# Fitting a nanobody to a peroxidase-related enzyme

The surface covered by this nanobody was a largely helical patch on a peroxidase-related enzyme from a Chloroflexota bacterium, where leucines and other nonpolar side chains lay among arginines and glutamines.

Target sequence: MAWIRTVDPEDAEGRLAEAYGWQARRLGRPTEFTMLGSLDADLVHARLQLYRASENVPSRLSGAQRLLISYLTSILNATPHCASLARTQLCGIGHDALVRALDQGDYSALDEADAGLARYVEKLTLHPGEMAEADVAALRAVGFDDLDILDANNQCAHLNYTNRVANGLGLLGEAAMDERSGDRVPG

Starting nanobody: QVQLVESGGGLVQAGGSLRLSCAASGINLSFFLNGWYRQAPGKERELVAGISPGNDSTYYADSVKGRFTISRDNAKNTVYLQMNSLKPEDTAVYYCAAVPEIPDFYAYWGQGTQVTVSS

Folding the sequences together gives this model.
Amino acid sequence: MAWIRTVDPEDAEGRLAEAYGWQARRLGRPTEFTMLGSLDADLVHARLQLYRASENVPSRLSGAQRLLISYLTSILNATPHCASLARTQLCGIGHDALVRALDQGDYSALDEADAGLARYVEKLTLHPGEMAEADVAALRAVGFDDLDILDANNQCAHLNYTNRVANGLGLLGEAAMDERSGDRVPG
Amino acid sequence: QVQLVESGGGLVQAGGSLRLSCAASGINLSFFLNGWYRQAPGKERELVAGISPGNDSTYYADSVKGRFTISRDNAKNTVYLQMNSLKPEDTAVYYCAAVPEIPDFYAYWGQGTQVTVSS
């Protein structure tokens, strides 16, 4: 339950109803994360535009690598809502071992590219003021090009934003797949 | 490698029925929202029917309620759309998807199958 007032889908009008409609056409209902911004429809529209753009970056990152970034960011920020969604998706595509390695903070079992991403995400999340050109060079050294690096940076930064919104407004429980009346998409 | 393959589309007369199938590999569908989406020319792709991960709760767009039924066979890793009482307005390319519910995450899509309903 959010710590501020939100607008239920049934009560949405105008620009908020448009934003909710876009997400409903994609997911069947607006997500819990989307509803957290519902008092400001322009904010919701902006978040959905960024979400859409970020989803479609034509980098070479795999789906598992994008989930790695999301999951690791979320566990480092103690954000069970976002972490549970990413963990379920990783398991859904057969990456249980990656989840275990990330839970343990043990990147030695990962291949070079995934370990490089994990180290980059960890430093960017926990020590953003200490980033240096060498951190980008390390990603190049394991095979990422500039578009891949931009995508990874944006994914991590966007999840840091999302984690703060969720935790800061009371979206603290693991994502409920089916527990809320009328809500199909935790998020 | 994740792959979703639709089958069962085609040409049918109004009032008829079709059953669409979507077989998945490289992904466990039970962990995702599984959906059938459709896109008519010049329109955005829209969710027509969905089935939730976990408890198999279903969603239907108002335009298809009572006519379409989504189901999932976890043992075969396959999702189905039974389409009855078809109307010309149902004409579209139908896509199967496994949709993550996290922001910044892309869905896994099939190639699509054409459904054409003639009067």

Nothing was measured at the bench: the structures were predicted, and each outcome was judged by a computed score. Numbering runs sequentially along each chain, not by an antibody scheme.

At the start, the binder's first loop, CDR1, lay on target Thr88 through Ile93, while CDR2 reached Met177, Asp178 and Arg184. CDR3 spread across target Tyr51, Leu67 and Leu85, and the framework met Arg25 through Leu27. Each variant was made from the working design, the best one so far.

## 1. Ile102Trp

Ile102Trp was predicted to be neutral and was not kept. In CDR3, isoleucine had rested on target Leu85 and Ala86; tryptophan retained Leu85 and reached Cys82, Leu159 and Thr162. A backbone hydrogen bond from binder Asp104 to target Arg66 disappeared, perhaps offsetting the added packing.

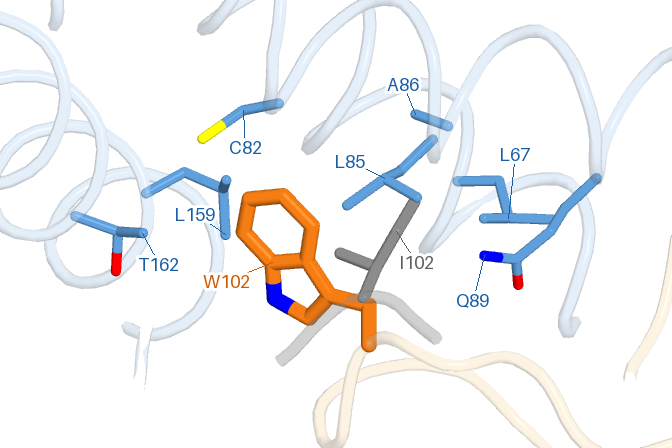
Ile102Trp, with the old side chain gray, the new one orange, and target residues including Cys82, Leu85 and Leu159 blue. Dashes in these pictures mark polar contacts in a single prediction; the text goes by what most predictions agree on, which may be fewer bonds.

## 2. Asn55Gly/Glu101Pro

With Asn55Gly/Glu101Pro, the modelled interaction got weaker. Asn55 in CDR2 had contacted target Asp178, and Glu101 in CDR3 had grazed target Leu85 and Gln89. The variant could not be placed reliably. Glycine loosens a backbone and proline restricts it, so either might have disturbed its loop.

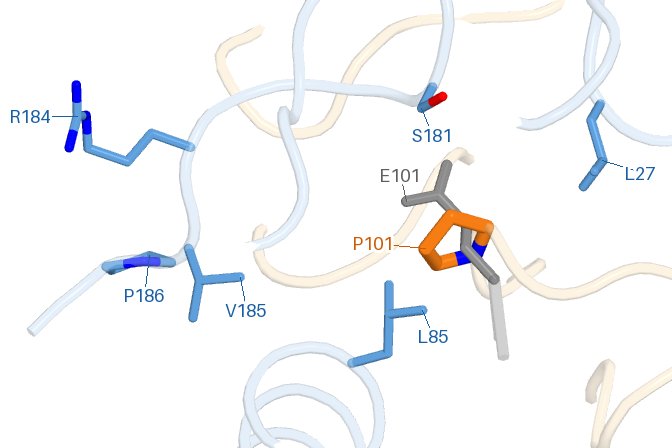
Glu101Pro, shown with target Leu27, Leu85 and Arg184.

## 3. Tyr108Ile

Tyr108Ile was inferior by the score. The tyrosine, at the end of CDR3, had leaned against target Ile93. No dependable binding arrangement emerged for the variant, so it is only an inference that the ring supported this contact or the loop's base.

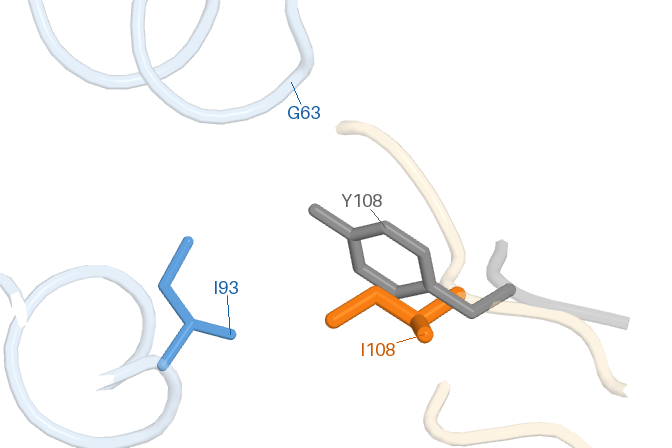
Tyr108Ile, with target Gly63 and Ile93.

## 4. Glu101Lys/Ile102Phe

The Glu101Lys/Ile102Phe variant was predicted to bind more weakly. It reversed a CDR3 charge near target Leu85 and Gln89 and enlarged the side chain facing Leu85 and Ala86. Its new contacts were uncertain. The earlier tolerance of tryptophan at 102 cast suspicion on lysine, although neither mutation was isolated.

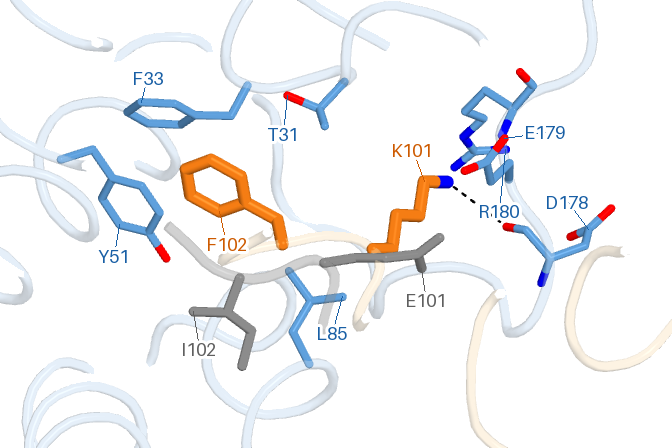
Glu101Lys/Ile102Phe, with target Phe33, Tyr51 and Leu85.

## 5. Glu101Met/Phe105Leu

Together, Glu101Met/Phe105Leu were predicted to be deleterious. CDR3 lost both its acid near target Gln89 and the aromatic ring that had covered target Leu67. Either loss could have mattered, but the complex was too uncertain to show what the replacements did.

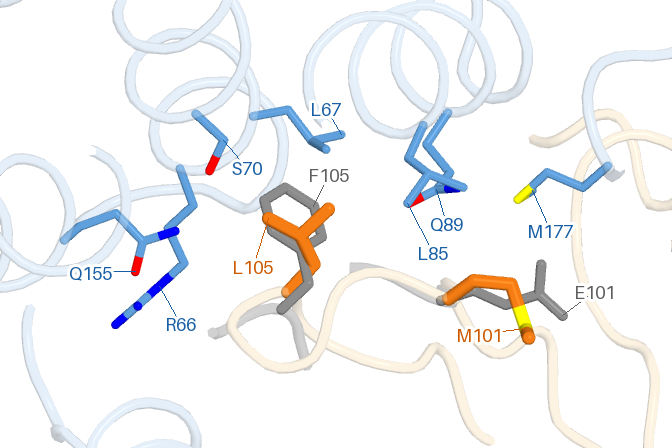
Glu101Met/Phe105Leu, with target Arg66, Leu67, Leu85 and Gln89.

## 6. Ile102Tyr

Ile102Tyr left the modelled interaction about the same, so isoleucine stayed. Tyrosine retained target Leu85, gave up Ala86, reached Phe33, and hydrogen-bonded to Tyr51 and Thr162. As with tryptophan, binder Asp104 lost its bond to target Arg66, and here binder Phe32 also left target Ile93. A large ring at 102 apparently traded some contacts for others.

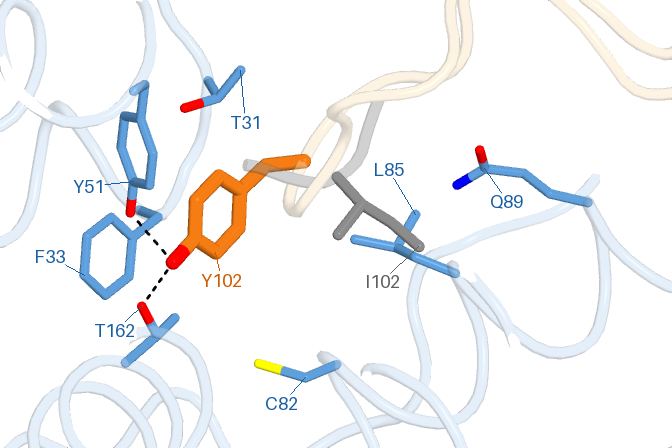
Ile102Tyr, with target Phe33, Tyr51, Leu85 and Thr162.

## 7. Gly50Arg/Tyr106Leu

Gly50Arg/Tyr106Leu was predicted to be harmful. Gly50 in CDR2 had no consistent partner, whereas Tyr106 in CDR3 had lain against target Glu55 and Gly63. Crowding by arginine and loss of the tyrosine ring were both plausible causes, with no trustworthy structure to separate them.

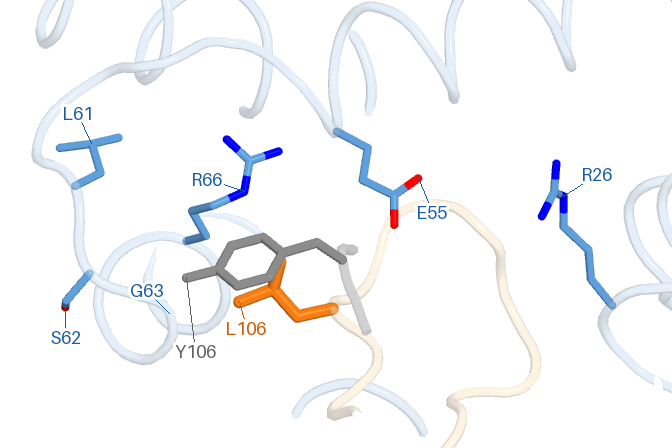
Tyr106Leu, with target Glu55, Gly63 and Arg66.

## 8. Asn55Glu

The Asn55Glu variant was predicted to bind more tightly and became the working design. This CDR2 side chain switched from target Asp178 to Arg180. Attraction between opposite charges may explain the gain, although only packing was seen, and binder Asp104 again lost its backbone bond to target Arg66.

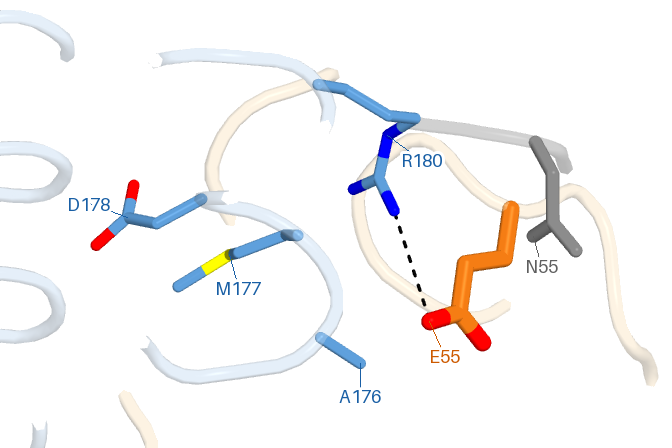
Asn55Glu, with target Met177, Asp178 and Arg180.

## 9. Asn28Asp

Asn28Asp weakened the modelled interaction and was dropped. In CDR1, both residues sat against target Gly92 and made the same hydrogen bond between backbones. The contacts did not explain the result, though a negative charge may have been unwelcome there.

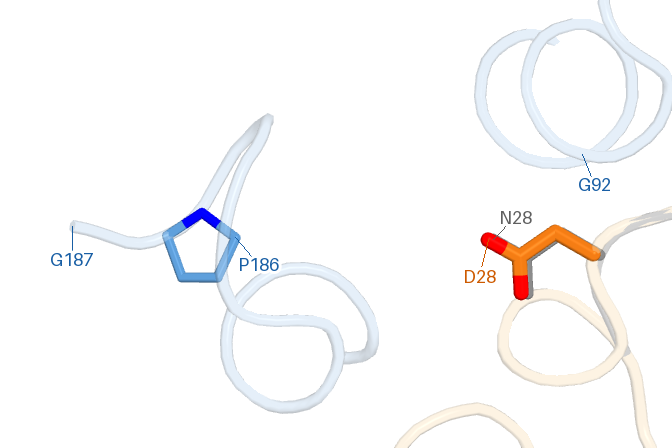
Asn28Asp, with target Gly92, Pro186 and Gly187.

## 10. Pro100Phe

Pro100Phe made the modelled interaction far stronger and was carried forward. Proline had touched target Gln89; phenylalanine kept that contact and extended to Gly63 and Leu67. A flat ring suits such a surface, where glycine leaves room beside a nonpolar leucine.

The binder also shifted. Its Glu101 and Phe105 gained backbone hydrogen bonds to target Gln89 and Arg26, respectively, and its Ile102 reached target Cys82, while its Pro103 left target Tyr51. The benefit probably combined direct packing with a resettling of CDR3 once proline's constraint was gone.

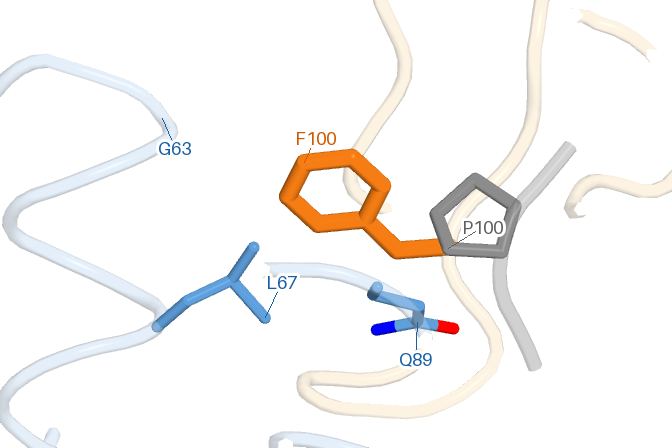
Pro100Phe, with target Gly63, Leu67 and Gln89.

## 11. Asn28Thr/Asp104Glu

Asn28Thr/Asp104Glu was superior by the score, and both mutations were kept. Threonine preserved the backbone bond to target Gly92 and restored packing there that asparagine had by then lost. In CDR3, glutamate stayed on target Tyr51 and added a hydrogen bond to Gln23, plausibly through its longer reach. Either mutation could have supplied the gain.

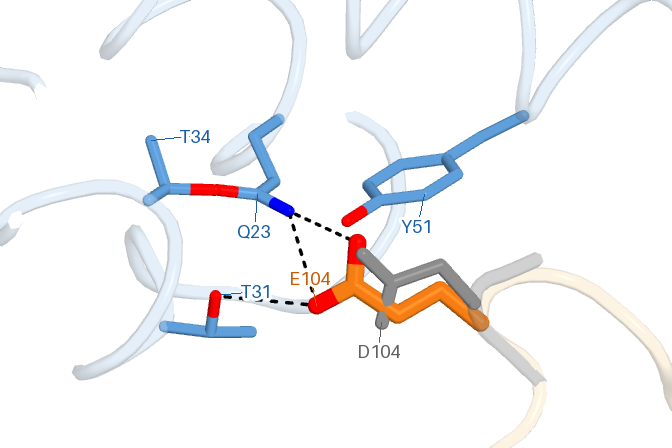
Asp104Glu, with target Gln23 and Tyr51.

## 12. Pro103Leu

Pro103Leu was predicted to be harmless but no better, and was not adopted. Leucine kept proline's contact with target Arg66 and added Glu55, which also gained backbone bonds from the next two binder residues. However, binder Phe100 and Ile102 lost contacts with target Gln89, suggesting that one side of CDR3 gained at the other's expense.

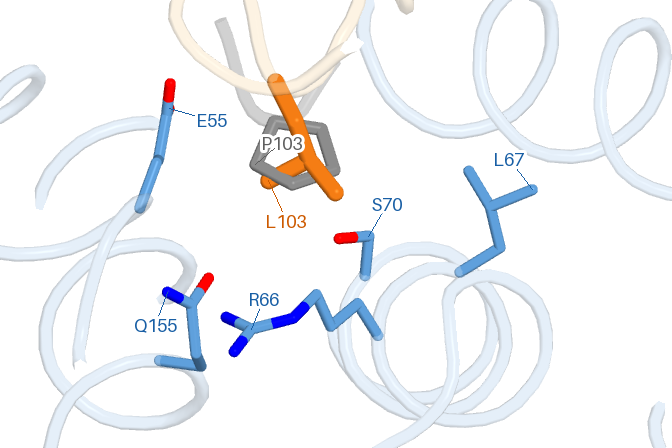
Pro103Leu, with target Glu55, Arg66 and Leu67.

## 13. Pro53Ala

Predicted binding hardly changed with Pro53Ala, and the working design stood. The CDR2 proline had only brushed target Arg180, and alanine made similarly faint contact with Met177 and Arg180. There seemed to be little interface here to lose.

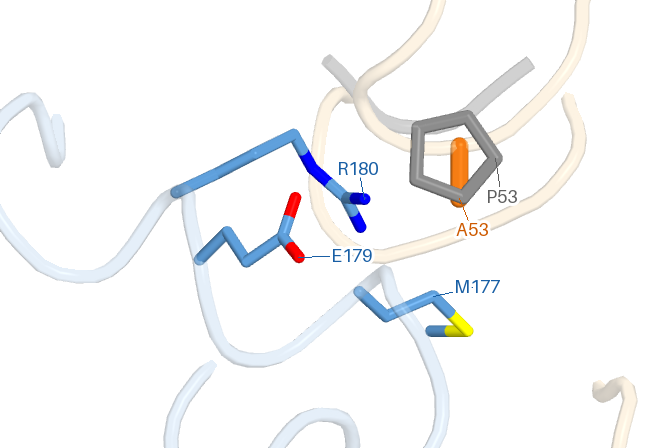
Pro53Ala, with target Met177, Glu179 and Arg180.

## 14. Phe31Tyr

Phe31Tyr came out about level by the score and was set aside. Both CDR1 rings covered target Thr88, Cys91 and Gly92, and tyrosine also touched Met177. The shared ring probably did the useful work, with the hydroxyl adding little.

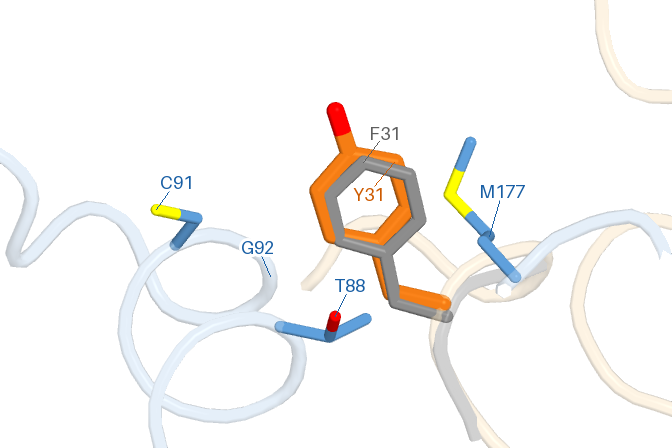
Phe31Tyr, with target Thr88, Cys91, Gly92 and Met177.

## 15. Ile27Phe/Asp56Tyr

With Ile27Phe/Asp56Tyr, the nanobody was predicted to bind far more weakly. Phenylalanine in CDR1 met target Ile93 just as isoleucine had, and tyrosine in CDR2 reached target Gly182 where aspartate had no regular partner. These contacts did not account for so large a loss; added bulk might have strained either loop.

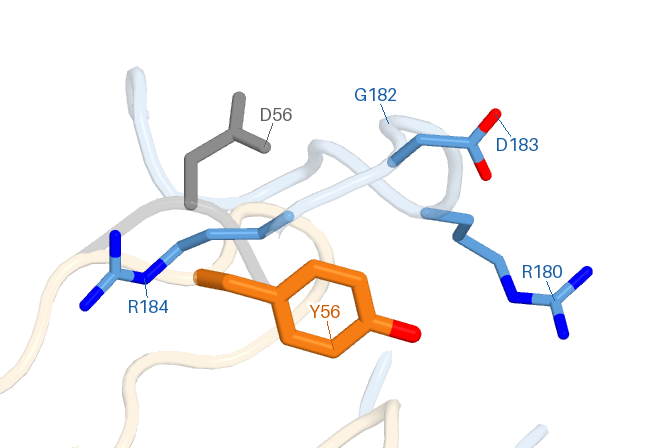
Asp56Tyr, with target Arg180, Gly182 and Arg184.

## 16. Val99Asn/Tyr108Ser

Val99Asn/Tyr108Ser was inferior to the working design by the score. Valine had skimmed target Leu27 and Gln89; asparagine settled against Leu27 and hydrogen-bonded to Arg26. At the other end of CDR3, serine lost tyrosine's contact with target Ile93.

Binder Phe32 also left Ile93, binder Phe100 moved toward it from target Gly63, and binder Ile102 lost its backbone bond to target Gln89. Together with variant 3, this suggested a supporting role for Tyr108, without clearing Asn99 of blame.

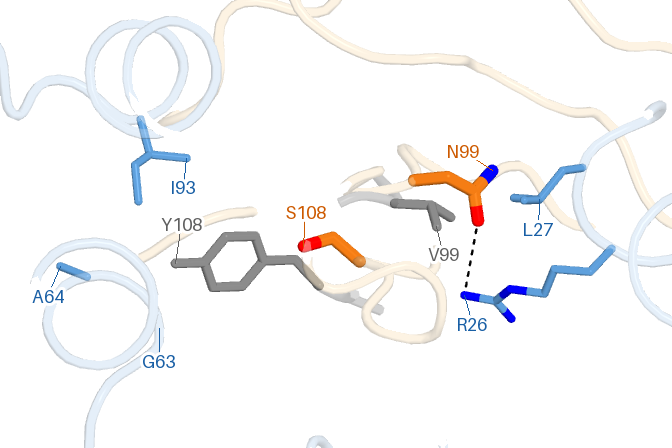
Val99Asn/Tyr108Ser, with target Arg26, Leu27, Gly63 and Ile93.

## 17. Leu33Val/Asp56Gly

Leu33Val/Asp56Gly was predicted to be beneficial, and both mutations were retained. In CDR1, leucine had only grazed target Leu27 and Arg29, whereas valine nestled against Leu27. Neither residue at binder position 56 held a lasting contact.

Binder Tyr59 gained target Leu27 and a hydrogen bond to the Arg26 backbone, and binder Val99 met Arg26. Framework Tyr37 and Leu47 lost their bonds to the target backbone, and Leu47 left target Leu27. A smaller side chain at 33 or a more flexible CDR2 could have allowed this exchange.

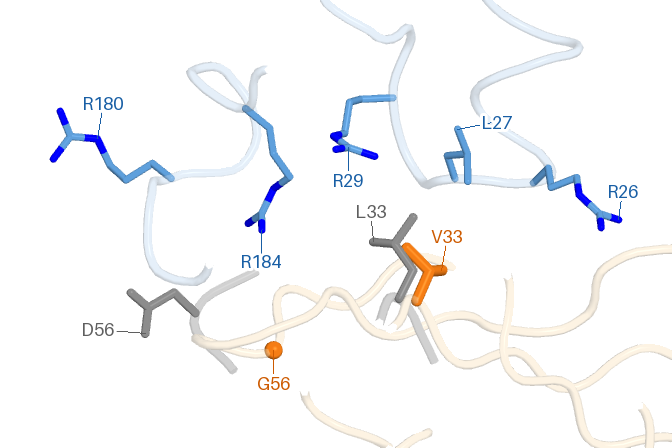
Leu33Val/Asp56Gly, with target Arg26, Leu27, Arg29 and Arg184.

## The final design and what the target wants

Variant 17 was the best overall and was predicted to bind far more tightly than the start. It carried Asn28Thr/Leu33Val/Asn55Glu/Asp56Gly/Pro100Phe/Asp104Glu.

Final nanobody: QVQLVESGGGLVQAGGSLRLSCAASGITLSFFVNGWYRQAPGKERELVAGISPGEGSTYYADSVKGRFTISRDNAKNTVYLQMNSLKPEDTAVYYCAAVFEIPEFYAYWGQGTQVTVSS

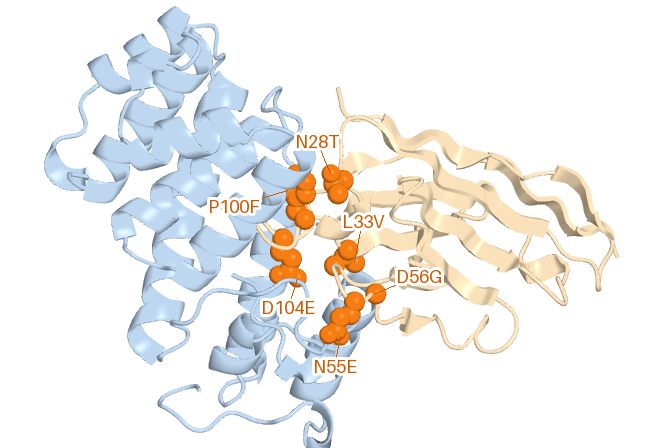
The final complex, with the target pale blue, the binder pale orange, and side chains that differ from the start as orange spheres.

The predictions favored a nonpolar CDR3 core, above all phenylalanine at 100 against target Gly63, Leu67 and Gln89. Binder Ile102 sufficed for target Cys82, Leu85, Ala86 and Leu159; larger rings, tried early, brought no gain. Binder Phe105 ended among target Trp22, Arg26, Tyr51, Arg52 and Glu55, with binder Tyr106 on target Gly63 and Arg66.

Around that core they favored glutamates: binder Glu101 formed a salt bridge with target Arg29, and binder Glu104 hydrogen-bonded to target Gln23. Binder Glu55 was predicted to help when introduced, although its contact with target Arg180 did not persist. In CDR1, the preferred set was Ile27, an uncharged Thr28 and aromatic rings at 31 and 32, covering target Thr88 through Ile93. Binder Val33 and Tyr59 held target Leu27.

The predictions argued against aspartate at binder position 28 and against removing the ring at 108. Less certainly, because the mutations came in pairs, they disfavored replacing binder Glu101, Phe105 or Tyr106, or adding bulk at 27, 50 or 56. Extra contacts alone were a poor guide, since several variants gained them with no predicted benefit.